# Edits to a minibinder against a Pseudoxanthomonas cysteine hydrolase

The target is a cysteine hydrolase from Pseudoxanthomonas.

Target sequence: MDPRIDAKTALIIVDIFNPFDFPGAQALWRRTLDIAPNLRALIAAFVRAEAPIVYANDDICHGCATVEALIGAARRRSPWSDTLLTRLAPLPPGQVVLKDAHSGFRRTALSERLRGQGIERVVVSGIATDLCVLATAIDASAEDYDVWIPADATQAEDDAKHARAIRILEASFKLSTDPWCADAGDDAPGQT

Starting binder: MKKRKNGKGFSPKEEFIEQKELLKELEEYYEKFKDDMSPKTLRLFIEVIKKLYKKLKELKERL

Structure prediction before any mutation:
Amino acid sequence: MDPRIDAKTALIIVDIFNPFDFPGAQALWRRTLDIAPNLRALIAAFVRAEAPIVYANDDICHGCATVEALIGAARRRSPWSDTLLTRLAPLPPGQVVLKDAHSGFRRTALSERLRGQGIERVVVSGIATDLCVLATAIDASAEDYDVWIPADATQAEDDAKHARAIRILEASFKLSTDPWCADAGDDAPGQT
Amino acid sequence: MKKRKNGKGFSPKEEFIEQKELLKELEEYYEKFKDDMSPKTLRLFIEVIKKLYKKLKELKERL
């Protein structure tokens, strides 16, 4: 049992059901593949803890809010999506929140669902670090959640964009960005 | 990232440059996305930007 996950902690996974059909998408896709093992490790820890997992994703499936519908919709739009989702498989069941903004909180039921489950702390992961992950983390902080964005479980189109977003989160918003996998265990500094 | 130390200390000038770049990036994000922020998030963002301006002013006085 991971000591970093208590009864009031949920995982938010941002935009991993991604069609990668925009200019620059290939760089984001390749870099997301590089962190797929870290995302799997993070997800597995939440599954073992029986803690809530929420997929906060752009509405790519015309209102169908299931993991299966998101997988199908992303795969139909590009082989890049298929590669990523195969690399992440199996994805556990979880709550789906469909969004129309960068943040998973903006105009969604995300906060109401989390509060209704007694959640006070969120771990935010997914893509892109400098856009939807950043926006979701800042909104979570503004809604008074305790927020952790493991820097090794999120990625952007390049190192500079990723590093700048992490600096904003940590230095400006005072949120933990300690990695999930590199010092995971009893001596992980971001949990204490 | 900032927490990573490589034997190079943070001088007042280095800290000023780092914080100035951070503020520029934060302002660019704010200007680009402020219309899609909730009122709570706008207040938080503005307060963070104000704190960075104050910190830069203090750092500049030490140069």
């Amino acid at each position: 049992m991971d000591p970093r996950i208590d009864a009031k902690t949920a995982l938010i996974i941002v935009d991993i059901f991604n069609p990668f059909d925009f200019p620059g998408a290939q760089a984001l896709w390749r870099r997301t593949l590089d962190i797929a093992p870290n995302l799997r490790a993070l997800i597995a820890a939440f599954v073992r803890a029986e803690a809530p997992i929420v997929y906060a994703n752009d509405d790519i499936c015309h209102g169908c809010a299931t993991v299966e519908a998101l997988i199908g919709a992303a795969r139909r739009r590009s082989p890049w999506s298929d590669t990523l989702l195969t690399r992440l498989a199996p994805l556990p069941p979880g709550q789906v929140v469909l969004k129309d903004a960068h943040s998973g909180f903006r105009r969604t039921a995300l906060s109401e669902r989390l509060r209704g489950q007694g959640i006070e702390r969120v771990v935010v992961s997914g893509i892109a670090t400098d856009l939807c992950v950043l926006a979701t983390a800042i909104d979570a902080s503004a809604e008074d959640y305790d927020v952790w964005i493991p820097a090794d479980a999120t990625q952007a189109e390049d190192d500079a964009k990723h590093a700048r977003a992490i600096r904003i989160l940590e230095a400006s918003f005072k949120l933990s960005t300690d990695p999930w996998c590199a010092d995971a265990g009893d001596d992980a500094p971001g949990q204490t | 990232m900032k927490k990573r130390k490589n034997g190079k200390g943070f001088s007042p000038k280095e800290e000023f440059i780092e914080q100035k770049e951070l503020l520029k990036e934060l302002e660019e994000y704010y200007e680009k996305f402020k219309d899609d922020m909730s009122p709570k998030t706008l207040r938080l963002f503005i307060e963070v930007i104000k704190k960075l301006y104050k910190k830069l002013k203090e750092l500049k006085e030490r140069l």

All structures and binding outcomes described here are computed, and none has been measured.

1. The first binder variant has arginine in place of Lys3, which has no stable contact, and glutamine in place of Leu26, which rests on target Ile168 and Ser172 from helix 1. Predicted affinity falls. Arg3 stays free and Gln26 keeps only target Ile168, although binder Asp36 gains a backbone hydrogen bond to target Arg106. A polar amide may suit this largely nonpolar patch poorly.

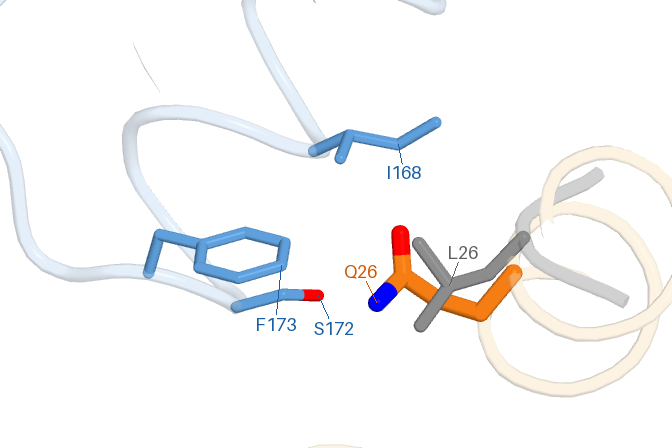
Glutamine (orange) in place of Leu26 (gray), with target Ile168, Ser172 and Phe173 (blue). Here and below, any dashes link polar atoms that lie close in one sampled model; the description keeps to bonds found in a majority of the models.

2. Phenylalanine goes in place of Met37, a loop residue grazing target Arg106. Helix 2 takes proline in place of Lys40, salt-bridged to target Glu143, and isoleucine in place of Leu44, which contacts target Ser141, Ala142 and Phe173. The modelled interface deteriorates sharply. Phe37 reaches target Ala135 and Asp139, but losing the salt bridge and the Ser141 contact plausibly outweighs this.

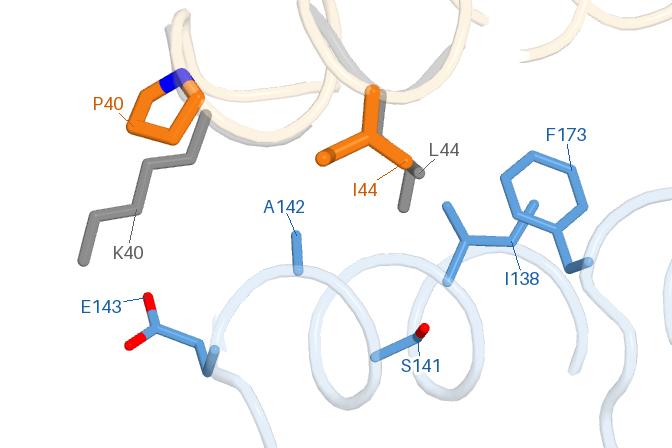
Isoleucine in place of Leu44 and proline in place of Lys40, with target Ser141, Ala142, Glu143 and Phe173.

3. This variant has asparagine in place of Asp36, alanine in place of Ser38 and arginine in place of Lys40. The originals respectively pair with target Arg107, graze Arg106 and pair with Glu143. It scores below the running best. Arg40 bridges target Glu143 and Asp144, while Asn36 has only a backbone hydrogen bond to target Arg106. The loop's lost charge pair may be the cost.

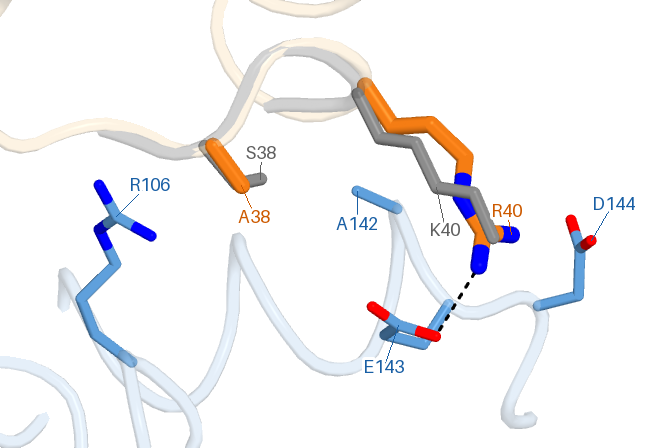
Arginine in place of Lys40 and alanine in place of Ser38, with target Arg106, Glu143 and Asp144.

4. Lysine in place of Leu26, tryptophan in place of Phe33 and threonine in place of Lys40 alter the partners of target Ile168 and Ser172, His102 and Leu131, and Glu143, respectively. Predicted affinity falls steeply. No reliable binding arrangement emerges, so contacts cannot explain the result.

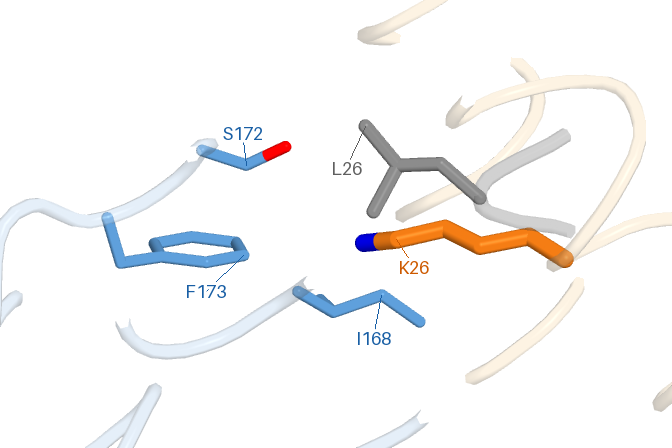
Lysine in place of Leu26, with target Ile168, Ser172 and Phe173.

5. Next come tryptophan in place of Met37, near target Arg106; aspartate in place of Lys40, paired with target Glu143; and methionine in place of Val48, against target Ser172 and Phe173. The variant scores far below the running best and cannot be placed with confidence. Loop crowding or repulsion from Glu143 could contribute.

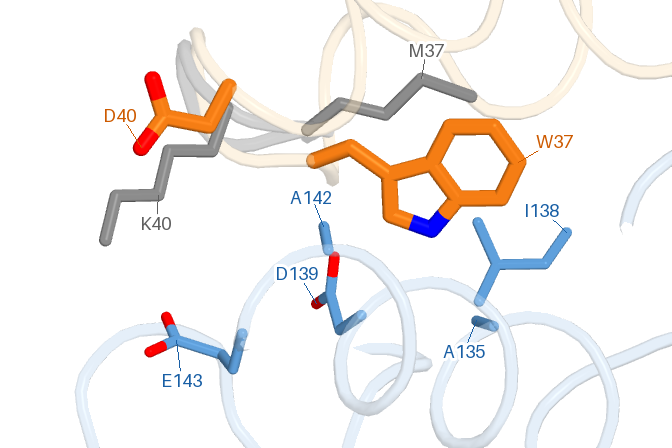
Tryptophan in place of Met37 and aspartate in place of Lys40, with target Ala135, Asp139 and Glu143.

6. Serine in place of the unengaged Met1 accompanies aspartate in place of Glu25 and methionine in place of Phe45. Glu25 lies against target Arg164 and pairs with Arg167, while Phe45 contacts target Ile138 and Phe173. The modelled interface improves, and this variant becomes the running best. Asp25 pairs with Arg164 instead, and Met45 keeps both nonpolar partners. Either the relocated salt bridge or methionine's flexibility may help.

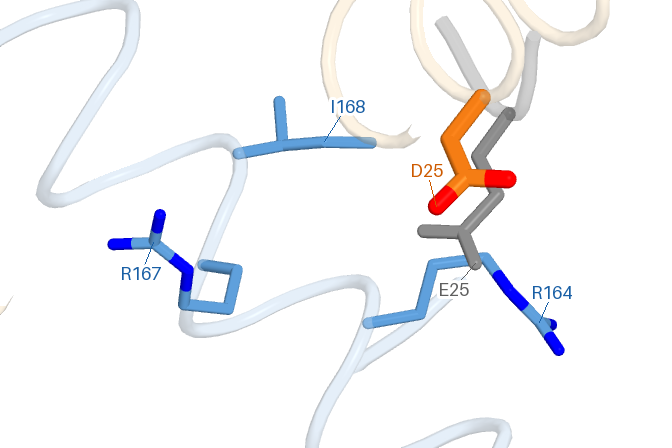
Aspartate in place of Glu25, with target Arg164, Arg167 and Ile168.

7. Glutamate returns in place of Asp25, the partner of target Arg164, with arginine in place of Leu26, which now touches target Phe173. The pair is expected to reduce affinity greatly, and the binder's placement becomes uncertain. Since the starting binder accommodates Glu25, the charge at position 26 is the likelier cause.

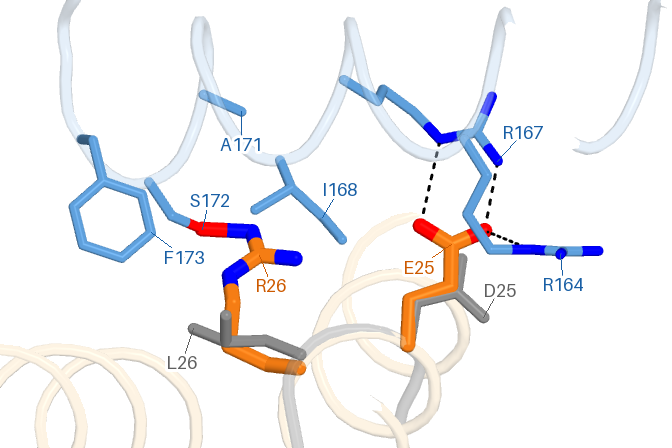
Arginine in place of Leu26 and glutamate in place of Asp25, with target Arg164, Ile168 and Phe173.

8. The edits are leucine in place of Glu18, which grazes target Arg167; phenylalanine in place of Tyr29, which contacts target Leu134 and Ile138; and aspartate in place of Lys40, paired with target Glu143. Predicted affinity falls. Leu18 settles against Arg167 and Phe29 against target Leu134 and Ala135, but Asp40 cannot keep the salt bridge. Charge reversal or the missing tyrosine hydroxyl may be responsible.

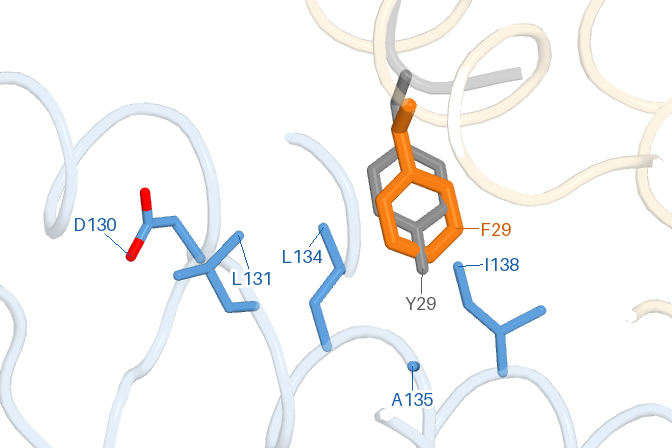
Phenylalanine in place of Tyr29, with target Leu134, Ala135 and Ile138.

9. Leucine goes in place of Tyr29, against target Leu134 and Ile138, and threonine in place of Ser38, near target Arg106. The modelled interface deteriorates markedly. Leu29 exchanges Ile138 for target Ile168, and the salt bridges to target Arg107 and Glu143 disappear. The aromatic ring may help seat the binder so that those pairs can form.

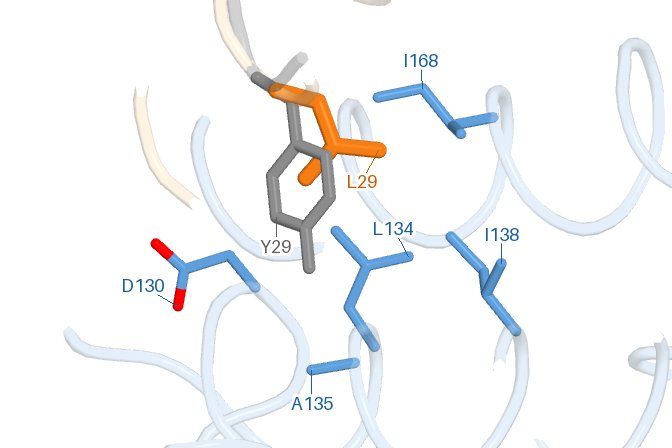
Leucine in place of Tyr29, with target Leu134, Ile138 and Ile168.

10. Asparagine in place of Ser1 and glutamate in place of Asn6 alter positions without lasting contacts, while serine in place of Thr41 alters a hydrogen-bond partner of target Asp139. The variant scores below the running best. Ser41 keeps the bond, but binder Met45 leaves target Ile138. Threonine's methyl group may support the nearby packing.

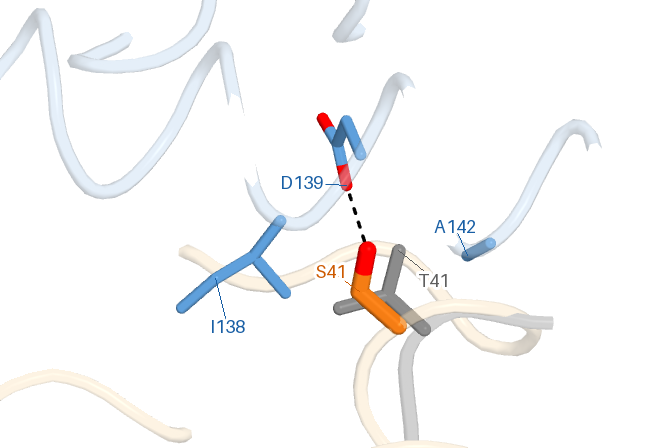
Serine in place of Thr41, with target Ile138, Asp139 and Ala142.

11. Phenylalanine in place of Leu26, which touches target Phe173, comes with asparagine in place of Lys40, which pairs with target Glu143. Together they are expected to reduce affinity. Phe26 adds target Ile138 and Ile168, but binder Met45 loses Phe173 and the salt bridge is gone. The larger ring apparently does not repay these losses.

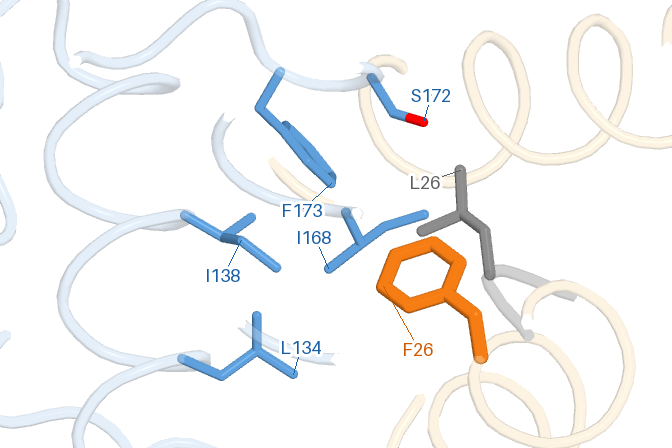
Phenylalanine in place of Leu26, with target Ile138, Ile168 and Phe173.

12. This variant carries isoleucine in place of Tyr29, tyrosine in place of Ser38 and asparagine in place of Lys40. The originals respectively contact target Leu134 and Ile138, graze Arg106 and pair with Glu143. Predicted affinity falls sharply. The binder shifts, with Tyr38 engaging target Phe105, Asp139 and Glu143, while Asn40 comes free and both Ile29 and Met45 miss target Ile138. The new loop contacts seem to come at the helices' expense.

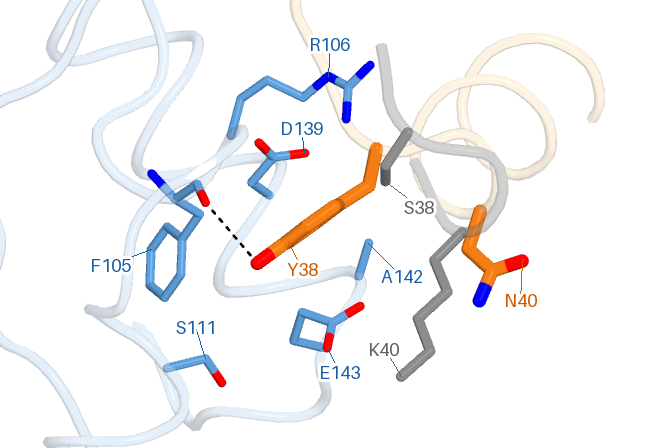
Tyrosine in place of Ser38 and asparagine in place of Lys40, with target Phe105, Asp139 and Glu143.

13. Histidine goes in place of Asp36, which bonds with target Arg106 and Arg107, and glutamate in place of Leu44, which covers target Ser141, Ala142 and Phe173. The result scores far below the running best. His36 turns to target Ala101 and His102, Glu44 retains only Ala142, and binder Lys40 loses its salt bridge. Broken charge pairs and an acid on a nonpolar surface are both likely penalties.

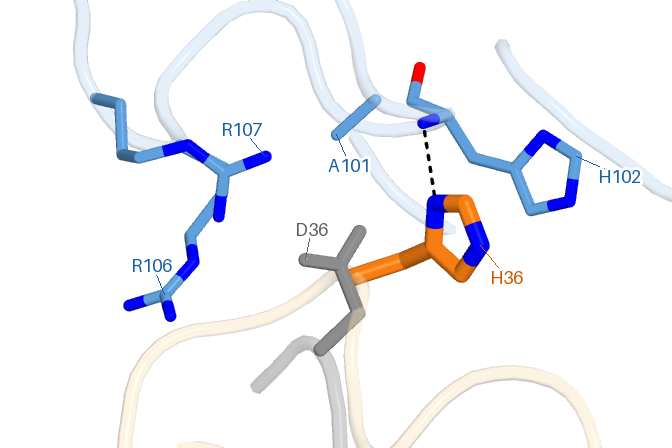
Histidine in place of Asp36, with target Ala101, His102, Arg106 and Arg107.

14. Phenylalanine in place of Tyr29, against target Leu134 and Ile138, joins isoleucine in place of Leu44, against target Ser141, Ala142 and Phe173. The modelled interface deteriorates. Phe29 keeps its partners and adds target Ala135, but Ile44 misses Ser141, as in variant 2, and the bridge to target Glu143 opens. Isoleucine's branching near the backbone may fit poorly, though the lost hydroxyl could also matter.

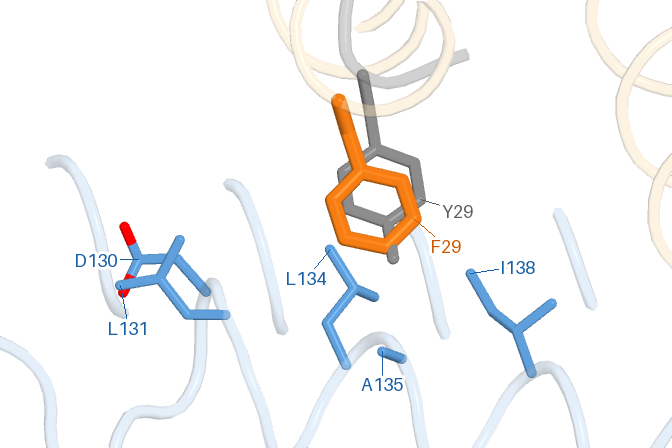
Phenylalanine in place of Tyr29, with target Leu131, Leu134, Ala135 and Ile138.

15. Methionine goes in place of Phe33, which contacts target His102 and Leu131, and lysine in place of Val48, which contacts target Ser172 and Phe173. Predicted affinity rises, and both edits enter the running best. Met33 keeps only His102, Lys48 keeps both partners, and binder Asp25 gains target Ile168. Lysine may pack through its hydrocarbon stem with its charge exposed, but the contacts do not clearly explain the gain.

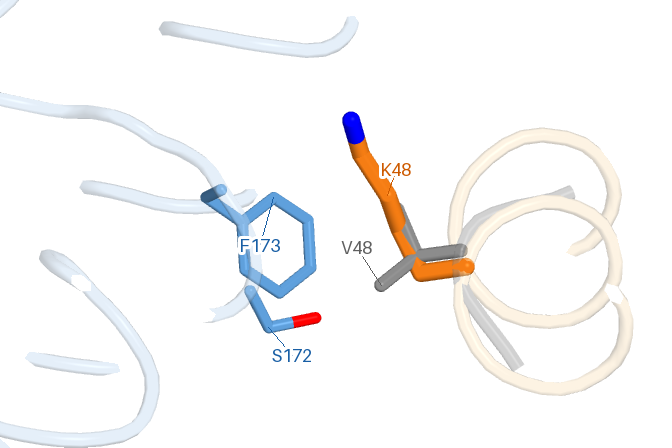
Lysine in place of Val48, with target Ser172 and Phe173.

16. Asparagine in place of the unengaged Arg4 accompanies tryptophan in place of both Asp25 and Leu26. Asp25 rests on target Arg164 and Ile168, while Leu26 now only brushes target Ile168, Ser172 and Phe173. The edits are expected to reduce affinity substantially. Both rings make contacts, with Trp26 hydrogen-bonding to Ser172, yet binder Leu22 loses target Arg167 and Ala171. Their bulk may lift that part of helix 1 away.

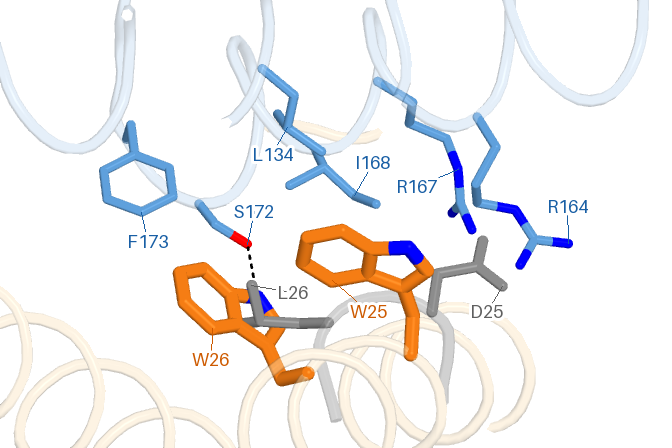
Tryptophan in place of Asp25 and Leu26, with target Leu134, Arg164, Ile168, Ser172 and Phe173.

17. The edits are tyrosine in place of the unengaged Gly7; alanine in place of Glu18, whose backbone bonds to target Arg167; and valine in place of Met33, against target His102. Predicted affinity is essentially unchanged, and the running best stands. Tyr7 and Ala18 are free, Val33 only skims His102, and binder Asp36 loses target Arg106 and Arg107. A new hydrogen bond from binder Tyr29 to the backbone of target Leu131 may help compensate.

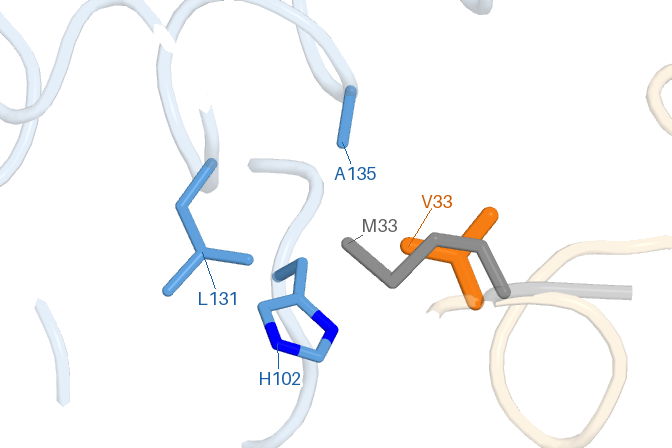
Valine in place of Met33, with target His102, Leu131 and Ala135.

The best design overall is variant 15, which scores far above the starting binder. It carries Ser1, Asp25 and Met45 from variant 6, plus Met33 and Lys48, and its interface is predicted with confidence.

Final binder: SKKRKNGKGFSPKEEFIEQKELLKDLEEYYEKMKDDMSPKTLRLMIEKIKKLYKKLKELKERL

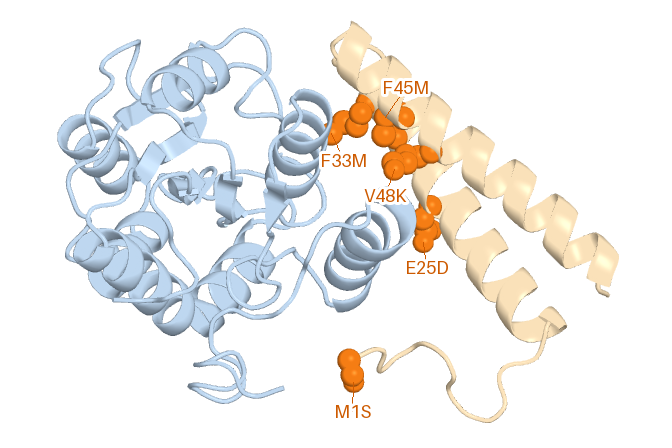
The final complex, with the target pale blue, the binder pale orange and side chains that differ from the start as orange spheres.

Against this target, the predictions favor two helices covering a nonpolar surface. Helix 1 supplies Leu22 against target Arg167, Ile168 and Ala171, and the aromatic Tyr29 against target Leu134 and Ile138. Helix 2 supplies the nonpolar Leu44 and Met45 around target Phe173. Flexible side chains at binder positions 33 and 48 are favored together, as are Asp25 and Met45, though no edit is tested alone.

Around this core, the favored polar residues are short acids at positions 25 and 36, facing target Arg164 and Arg107, lysine at 40 for target Glu143, and threonine at 41 for target Asp139. The predictions disfavor variants with polar, charged or aromatic residues at position 26, aromatic rings at 37 or 38, or replacements for Tyr29, Lys40 or Leu44. Extra contacts are not expected to help when they displace this packing.